Interviewer: A tryptophan on one helix sits at the heart of this site on an OmpR/PhoB-type domain-containing protein. The target is: MAQDELSILLLGPVRACRGDTLLYLGTPRQREVLAVLAMRSGMVMSVAQIVEAIWVGRRPDSVENMVHTYIGRLRRALEPPGHRPALARVLRSTRPGYTLDIPADAVDTIRFEQDVRGARAARSQADLPRSLYLFQRGLTRWSGRALHEATGPLAEAERIRLAELRQDVLEEMTGVRLLLGDIENVVAELRWMLAEHPMRERLWELLLIALGQTSRRAEALTAFQDARTTLADRLGVEPGHRLQDLHRRLLRSEPVTVWPWWERRVPV

The starting nanobody, numbered sequentially along its chain, is: QLQLVESGGGLVQAGGSLRLSCTASGSTYPMGWFRQGPGKEREFVAVISRDGSYTYYVDSVKGRFTISRDNAKNTLYLQMNSLKSEDTAVYYCAASAGGRYGEQYWGKGTRVTVSS

Modelled complex:
């Protein structure tokens, strides 16, 4: 019971929970060591690999001893109450380093990625309600900027990857909502998302489709001009071929839909 | 928790002007204005990006309203010109939490009444 339900949370500040209990993980460097091990859950990480994941350039002379000290402190936080003191079961010593020996899905980034894959699979099978549910469940796992306090190179690379994936999920989920007929709410939400990311062409594409599907063709044409102006002003570029194709279809009063993006068509 | 406090509402004659302000207690977000007229649902009015470089307005206020922000003071503004009776509403400041899906913070609102 006590070792059950250990969760490592990376989709925000680095945290760990056993059941509903938040575990004290110590300093930011200690938490970053845990994050590195969690990003490589189940794999042996040598002390040198842990150091390379966290420190860039010059390193403290005692850095390897610092890693061992952090591991010891993390064990006090992560091992279940009542375990045998001589044996660590969660954070194992595994020659030539350490292994975080927990189920992979105890790490929230893995659960998020599982939800994304499940949502995409449901979408390709035209199960749009399930696809929407799984996208939404994945997004609710986020509590802030991924790996917020971690500053090392592995955390930075993972943060960038996760931020791009999150944005892709938001856009893909919006497309599913359009296919489900949730158009008016999507328009309002797209305007808000565009204020945050005005250079994301995919958001403009979704907006044009939403407006075109609600007989708001004049607004859609205005939105295209707004997209063109924004892209020119901020990036010095013209709209890409998908935005231009949507504009041409709107000018000709031709139907617009998200289905060309999905490779699998959804019945209208 | 982010707190948003609106001010600047009041009674104004049609054709007049008002300037609304919203002071935020915390860090930078995309921010915007919504309004709720008598017997109506809350509707979007305008939004501004974190750095102020992108704005969008609902068609009914384009050319009459200007959204702006002063990030040094964590303050959002809505300059309302050429006011019409249809602009009578409670105006709400809103901000996005950024990384949290579906979470949006709201002020308590400030009343604008436009008399003919």
């Amino acid at each position: 019971m006590a070792q059950d339900e250990l969760s490592i949370l990376l989709l925000g500040p680095v945290r760990a929970c056993r059941g509903d209990t938040l575990l004290y993980l110590g300093t930011p460097r200690q938490r970053e060591v845990l994050a590195v091990l969690a990003m490589r859950s189940g794999m042996v990480m040598s002390v040198a690999q842990i150091v390379e994941a966290i420190w860039v350039g010059r390193r403290p002379d005692s850095v390897e001893n610092m890693v061992h000290t952090y591991i010891g402190r993390l064990r006090r936080a992560l091992e279940p109450p009542g375990h045998r003191p001589a044996l660590a079961r969660v954070l194992r010593s595994t020659r030539p380093g350490y292994t975080l020996d927990i189920p992979a899905d105890a790490v929230d980034t893995i659960r998020f990625e599982q939800d994304v894959r499940g949502a995409r699979a449901a979408r390709s099978q035209a199960d749009l309600p399930r696809s929407l549910y799984l996208f939404q469940r994945g997004l609710t796992r986020w509590s802030g900027r991924a790996l917020h306090e971690a500053t090392g190179p592995l955390a930075e690379a993972e943060r960038i990857r996760l931020a791009e994936l999150r944005q892709d999920v938001l856009e893909e989920m919006t497309g599913v909502r359009l296919l489900l007929g949730d158009i008016e709410n999507v328009v309002a939400e797209l305007r808000w998302m565009l204020a945050e990311h005005p250079m994301r062409e995919r958001l403009w594409e979704l907006l044009l489709i939403a407006l075109g599907q609600t007989s708001r063709r004049a607004e859609a044409l205005t939105a295209f001009q707004d997209a063109r102006t924004t892209l020119a002003d901020r990036l010095g570029v013209e709209p890409g071929h998908r935005l231009q194709d949507l504009h041409r279809r709107l000018l000709r009063s031709e139907p617009v839909t998200v289905w060309p993006w999905w490779e699998r068509r959804v019945p209208v | 928790q982010l707190q948003l406090v609106e001010s600047g509402g009041g009674l104004v004659q049609a054709g007049g002007s008002l300037r609304l302000s919203c002071t935020a207690s915390g860090s930078t977000y995309p921010m915007g204005w919504f309004r709720q007229g008598p017997g109506k649902e809350r509707e979007f009015v305008a939004v501004i990006s974190r750095d102020g470089s992108y704005t969008y307005y609902v068609d009914s206020v384009k050319g009459r309203f200007t959204i702006s922000r002063d990030n040094a003071k964590n303050t959002l503004y809505l300059q309302m010109n050429s006011l019409k009776s249809e602009d009578t509403a409670v105006y709400y400041c809103a901000a996005s939490a950024g990384g949290r899906y579906g979470e949006q913070y709201w002020g308590k609102g400030t009343r604008v009444t436009v008399s003919s």

What holds them together?

Designer: Every structure and binding effect here is computed from modelled interfaces, not measured. Binder F34, V47, A94 and S96 surround that tryptophan, target W192, while binder Y54 and Y101 cover largely nonpolar patches.

Interviewer: Does the binder candidate with S to W at position 49 and Y to V at 54 favour binding or disfavour it?

Designer: Disfavours it, by prediction. Binder S49 rests against target A195, and Y54 against target L194, A195, P198 and W204. No reliable pose emerges, so crowding at 49 and lost coverage at 54 are only inferences.

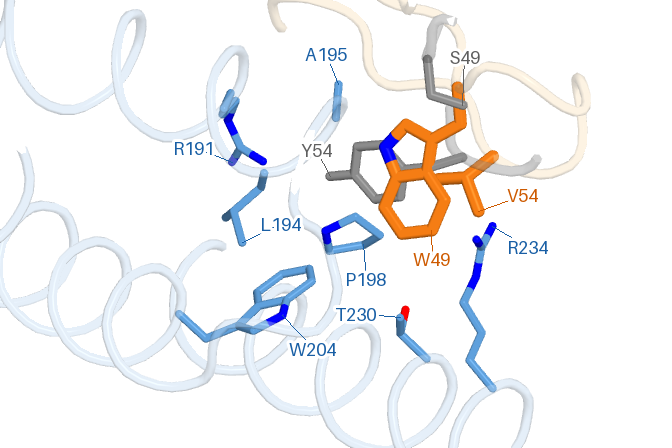
S to W at 49 and Y to V at 54 near target A195 and W204, with old side chains gray, new ones orange and target residues blue. Only one of the repeated predictions is pictured each time, with dashes for its possible hydrogen bonds; the text follows the consensus of the predictions, so the two can differ.

Interviewer: Quick check on G to S at position 99 and Q to W at 104: gain, loss, or wash?

Designer: A predicted loss. G99 grazes target W142, G144 and R166, and Q104 grazes target W192. The candidate cannot be placed with confidence, and those faint contacts don't explain why.

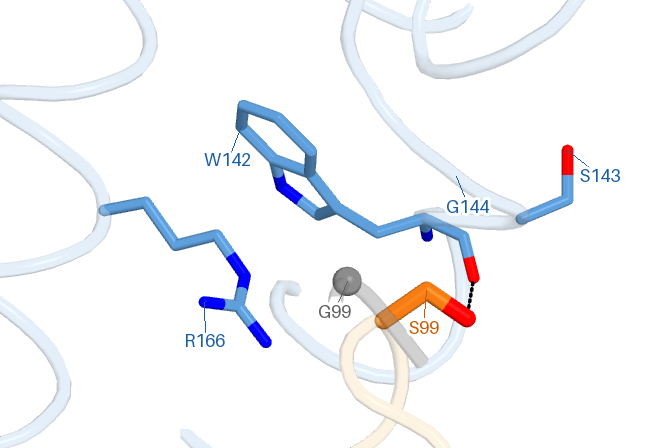
G to S at 99, with target W142, G144 and R166.

Interviewer: Is Y to H at position 54, with Y to F at 56, likely to strengthen binding?

Designer: No, it is predicted to weaken it. Phenylalanine lacks the hydroxyl that probably makes Y56's hydrogen bond to target R191, and histidine offers less nonpolar surface. Either could matter, but the new pose is uncertain.

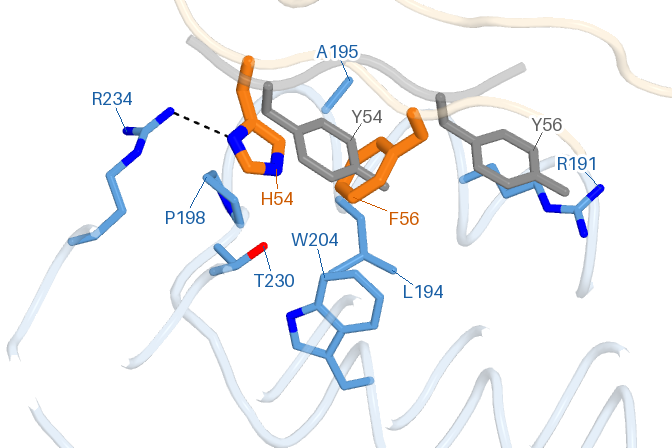
Y to H at 54 and Y to F at 56, with target R191 and P198.

Interviewer: What's the likely effect of A to L at position 97 and Y to L at 101?

Designer: A predicted gain, so both carry forward. A97 has no steady partner, whereas L97 reaches target G144 and R166. The pose shifts, moving position 101 from target Q136, L139 and M173 to N185, A188 and E189. Binder F44 meets target W192 and binder R50 forms a salt bridge with target E196, while binder D51 loses its bridge to target R234. Neither substitution can take sole credit.

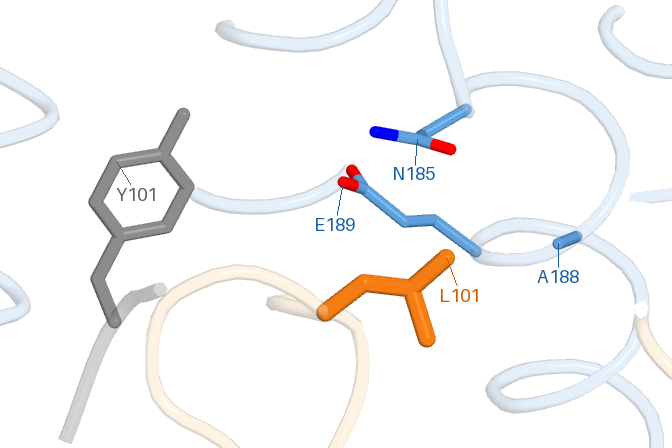
Y to L at 101 near target N185, A188 and E189, with the old binder laid onto the new pose.

Interviewer: Your verdict on A to L at position 94 and G to F at 99: help, hindrance, or neither?

Designer: A large predicted hindrance against the best design so far. Both original residues just brush target W192. The candidate finds no dependable pose, perhaps because the larger side chains lack room.

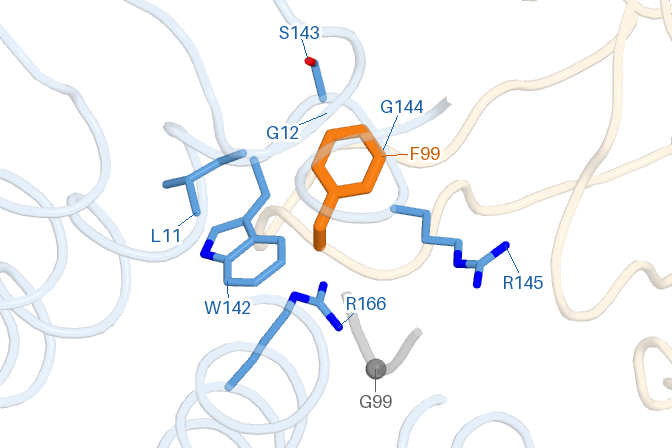
G to F at 99, laid onto the earlier pose near target W142 and R166.

Interviewer: Do Y to F at position 54 and L to W at 101 favour binding or disfavour it?

Designer: They strongly disfavour it in the model. F54 keeps target L194, A195 and P198 and adds W204 and T230, while W101 trades target N185 and A188 for L139, L170 and M173. But the pose shifts, breaking binder F44's contact with W192 and binder R50's salt bridge, which may outweigh the added packing.

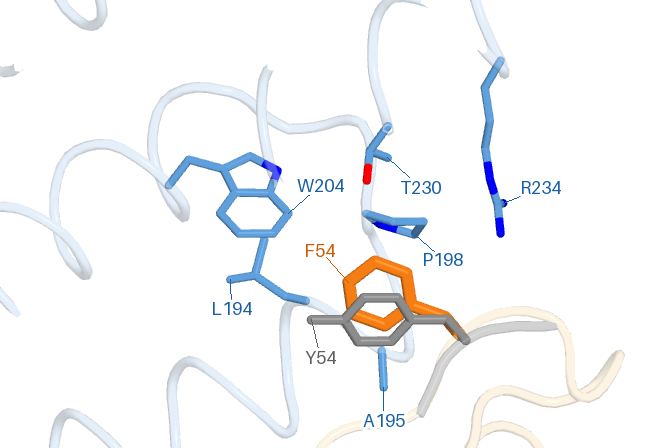
Y to F at 54 near target P198 and W204, with the old binder laid onto the new pose.

Interviewer: Y to D at position 56 and L to Y at 101: gain, loss, or wash?

Designer: A computed gain, making this the best design so far. Y56 only leans on target R191, whereas D56 adds a salt bridge, despite the like charge of target D226 nearby. Y101 leaves the leucine's site for target L139, L170 and M173. As the pose shifts, binder A94 contacts target W192, S96 hydrogen-bonds to it, and binder D59 meets target E219, though those F44 and R50 contacts go.

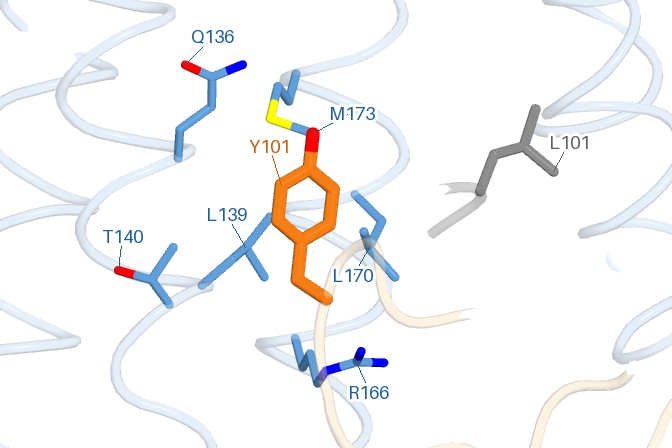
L to Y at 101 near target L139, L170 and M173, with the old binder laid onto the new pose.

Interviewer: Is V to L at position 47, with D to Y at 56, likely to strengthen binding?

Designer: No, it is expected to weaken it greatly. V47 fits against target W192 and A195, where leucine might be too long, and tyrosine removes the charge facing target R191. No trustworthy pose confirms either explanation.

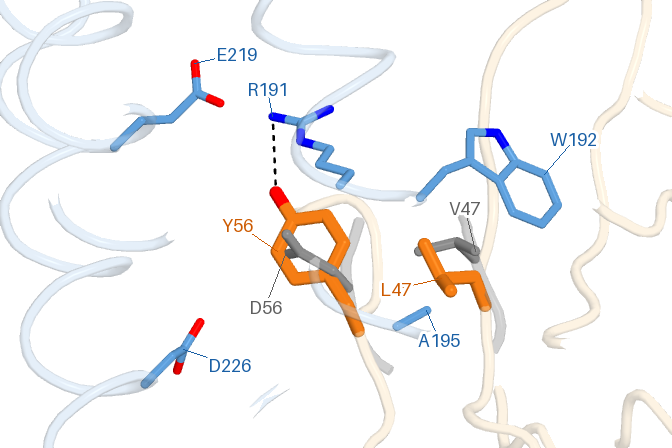
V to L at 47 and D to Y at 56, with target R191, W192 and A195.

Interviewer: What's the likely effect of P to N at position 30 and Q to K at 104?

Designer: A gain in predicted binding, and both are kept. P30 touches target W192 and E196; N30 stays against W192 and hydrogen-bonds to its backbone, which proline cannot do. K104 lies against the same tryptophan, which Q104 only skims. Together these may more than repay the loss of binder S96's hydrogen bond.

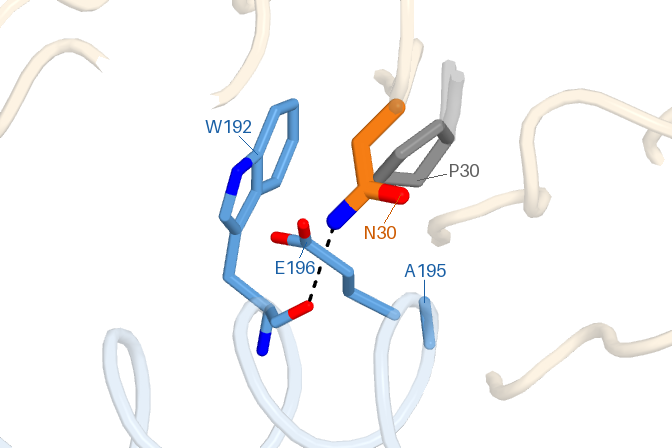
P to N at 30, with target W192, A195 and E196.

Interviewer: Are D to Y at position 56 and Y to W at 101 a help, a hindrance, or neither?

Designer: A major hindrance, as modelled. The salt bridge to target R191 becomes a hydrogen bond, and binder D59 leaves target E219. W101 keeps target L170 but exchanges L139 and M173 for R166, M193 and H197, suggesting the bigger ring fits the original patch poorly.

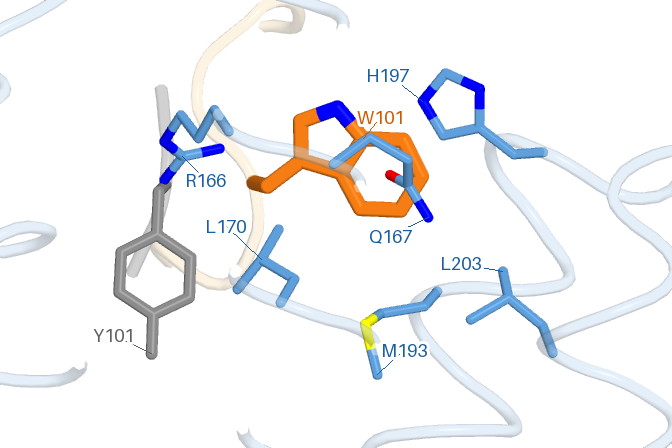
Y to W at 101 near target L170 and M193, with the old binder laid onto the new pose.

Interviewer: Does D to Y at position 56, with S to H at 96, favour binding or disfavour it?

Designer: The prediction heavily disfavours it. H96 retains target W192 and adds a hydrogen bond to E196, while Y56 makes one to target E219. These apparently cannot replace the lost salt bridge and binder D59's contact.

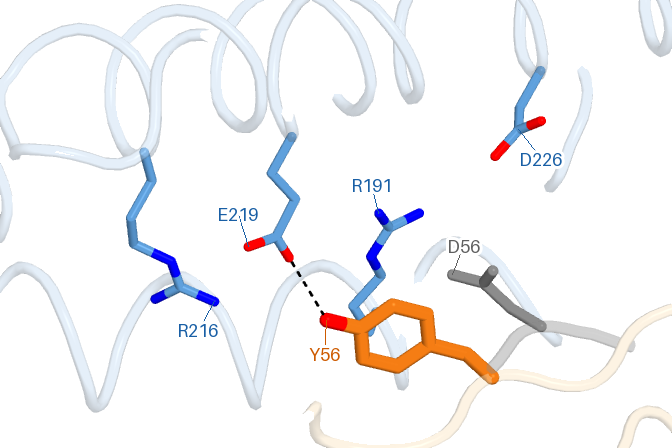
D to Y at 56, with target R191, E219 and D226.

Interviewer: Quick check on S to W at position 49 and G to Y at 99: gain, loss, or wash?

Designer: A large predicted loss. S49 lightly touches target A195, and G99 skirts the target's 142–144 loop and R166. No convincing pose results; light contact need not mean room for a ring.

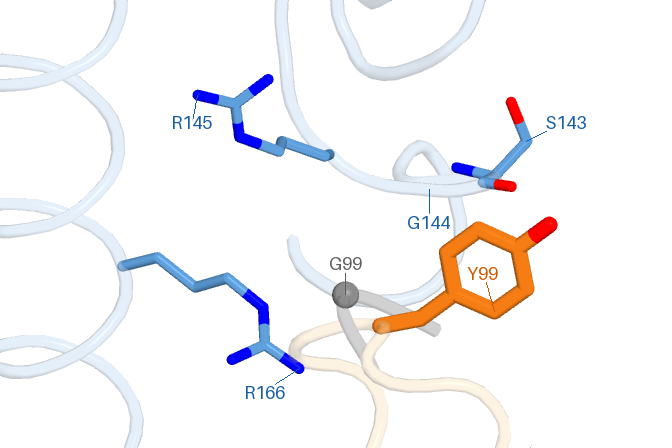
G to Y at 99, laid onto the earlier pose near target S143 and R166.

Interviewer: Are Y to L at position 54 and G to T at 98 likely to strengthen binding?

Designer: No, predicted binding falls sharply. L54 keeps target A195 and P198 and reaches R234, but loses L194 and W204, perhaps for want of a broad ring. G98 has no steady contact, and T98 merely grazes target G144 and R145.

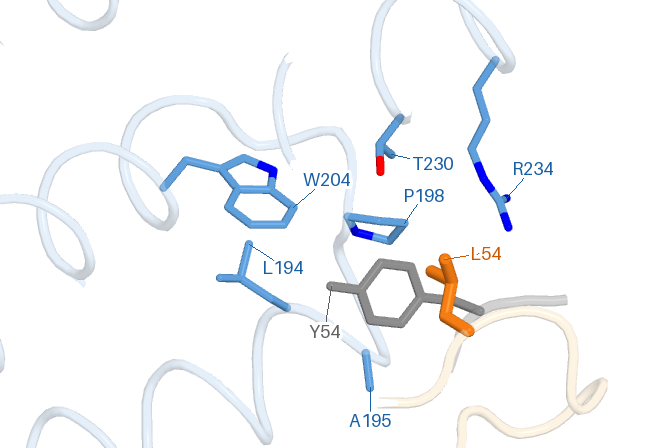
Y to L at 54, with target L194, P198 and W204.

Interviewer: What's the likely effect of S to F at position 49 and G to H at 99?

Designer: A steep loss in computed binding. Rings replace small residues beside target A195 and the G144 loop. Crowding is plausible, though the candidate has no settled pose to show it.

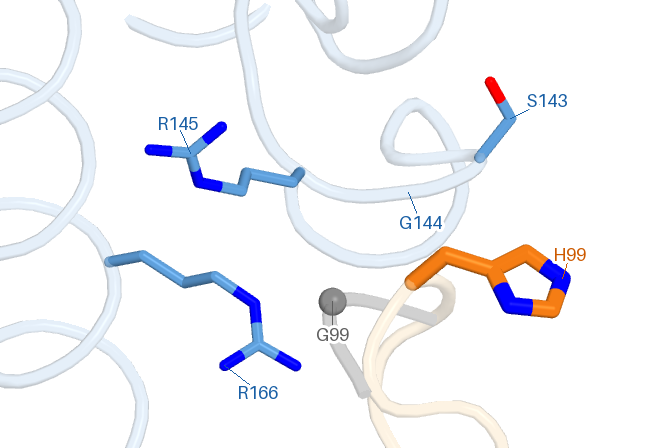
G to H at 99, laid onto the earlier pose near target G144 and R166.

Interviewer: Your verdict on N to L at position 30 and D to Y at 56?

Designer: A severe predicted hindrance. The placement is unresolved, but leucine's side chain cannot hydrogen-bond to the backbone of target W192, and tyrosine cannot form the salt bridge with target R191.

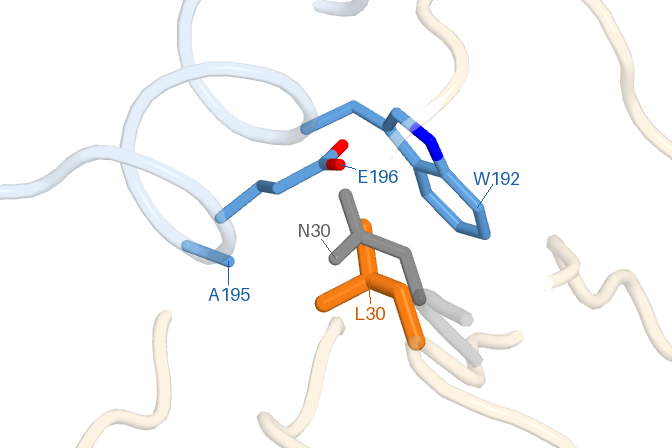
N to L at 30, with target W192, A195 and E196.

Interviewer: Do S to V at position 49 and G to S at 99 favour binding or disfavour it?

Designer: They greatly disfavour it, by prediction, leaving no reliable pose. Even modest growth beside target A195 and the G144 loop may be too much, or position 99 may need glycine's backbone freedom.

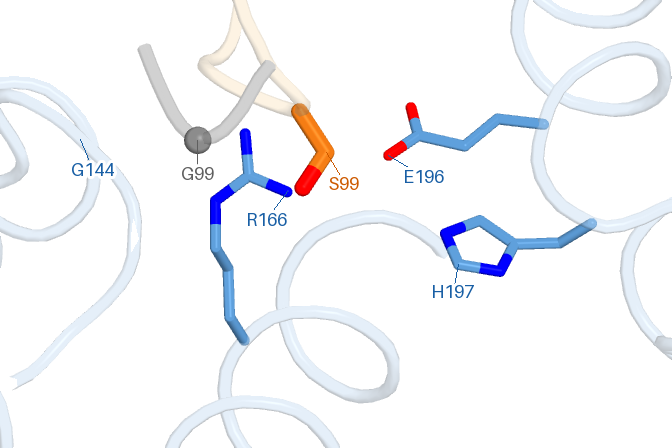
G to S at 99, laid onto the earlier pose near target G144 and R166.

Interviewer: D to Y at position 56 and K to R at 104: gain, loss, or wash?

Designer: A large modelled loss. R104 keeps target W192 and gains a salt bridge to E189. Y56, however, trades the bridge to target R191 for a hydrogen bond, and binder D59 loses target E219. Salt bridges seem not to be interchangeable here.

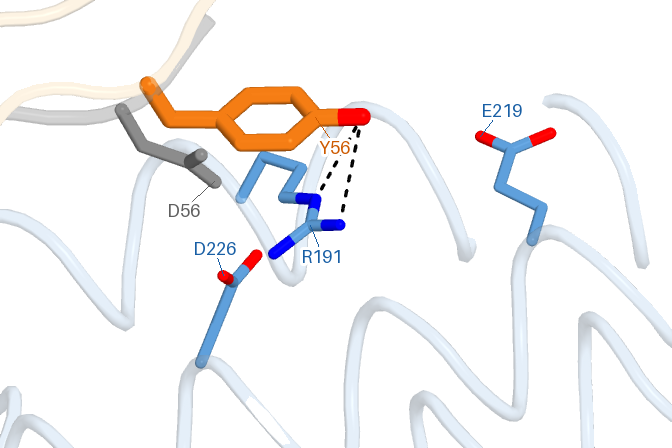
D to Y at 56, beside target R191, E219 and D226.

Interviewer: Which candidate is best overall?

Designer: The one carrying N30, D56, L97 and K104. It is predicted to bind far better than the start, with moderate confidence in its interface: QLQLVESGGGLVQAGGSLRLSCTASGSTYNMGWFRQGPGKEREFVAVISRDGSYTDYVDSVKGRFTISRDNAKNTLYLQMNSLKSEDTAVYYCAASLGGRYGEKYWGKGTRVTVSS

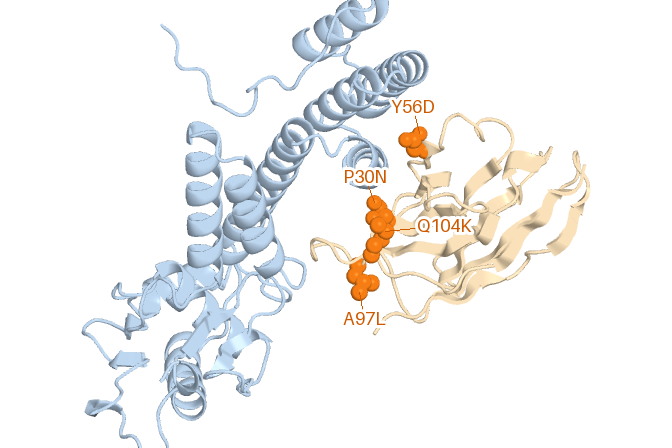
The final complex, with the target pale blue, the binder pale orange and side chains that differ from the start as orange spheres.

Interviewer: What does this target want from a binder?

Designer: The predictions favour enclosing target W192 with binder N30, F34, V47, A94, S96 and K104, combining nonpolar contact with a hydrogen-bond donor at 30. They favour aspartate at 56 facing target R191, tyrosine at 54 across target L194, A195, P198 and W204, and tyrosine at 101 against target L139, L170 and M173. Binder L97 arrives in an improved candidate but has no clear final contact.

They disfavour enlarging binder S49 or G99, replacing Y54, returning 56 to tyrosine, or putting tryptophan at 101. Because the substitutions come in pairs, each of these preferences is inferred from recurring patterns.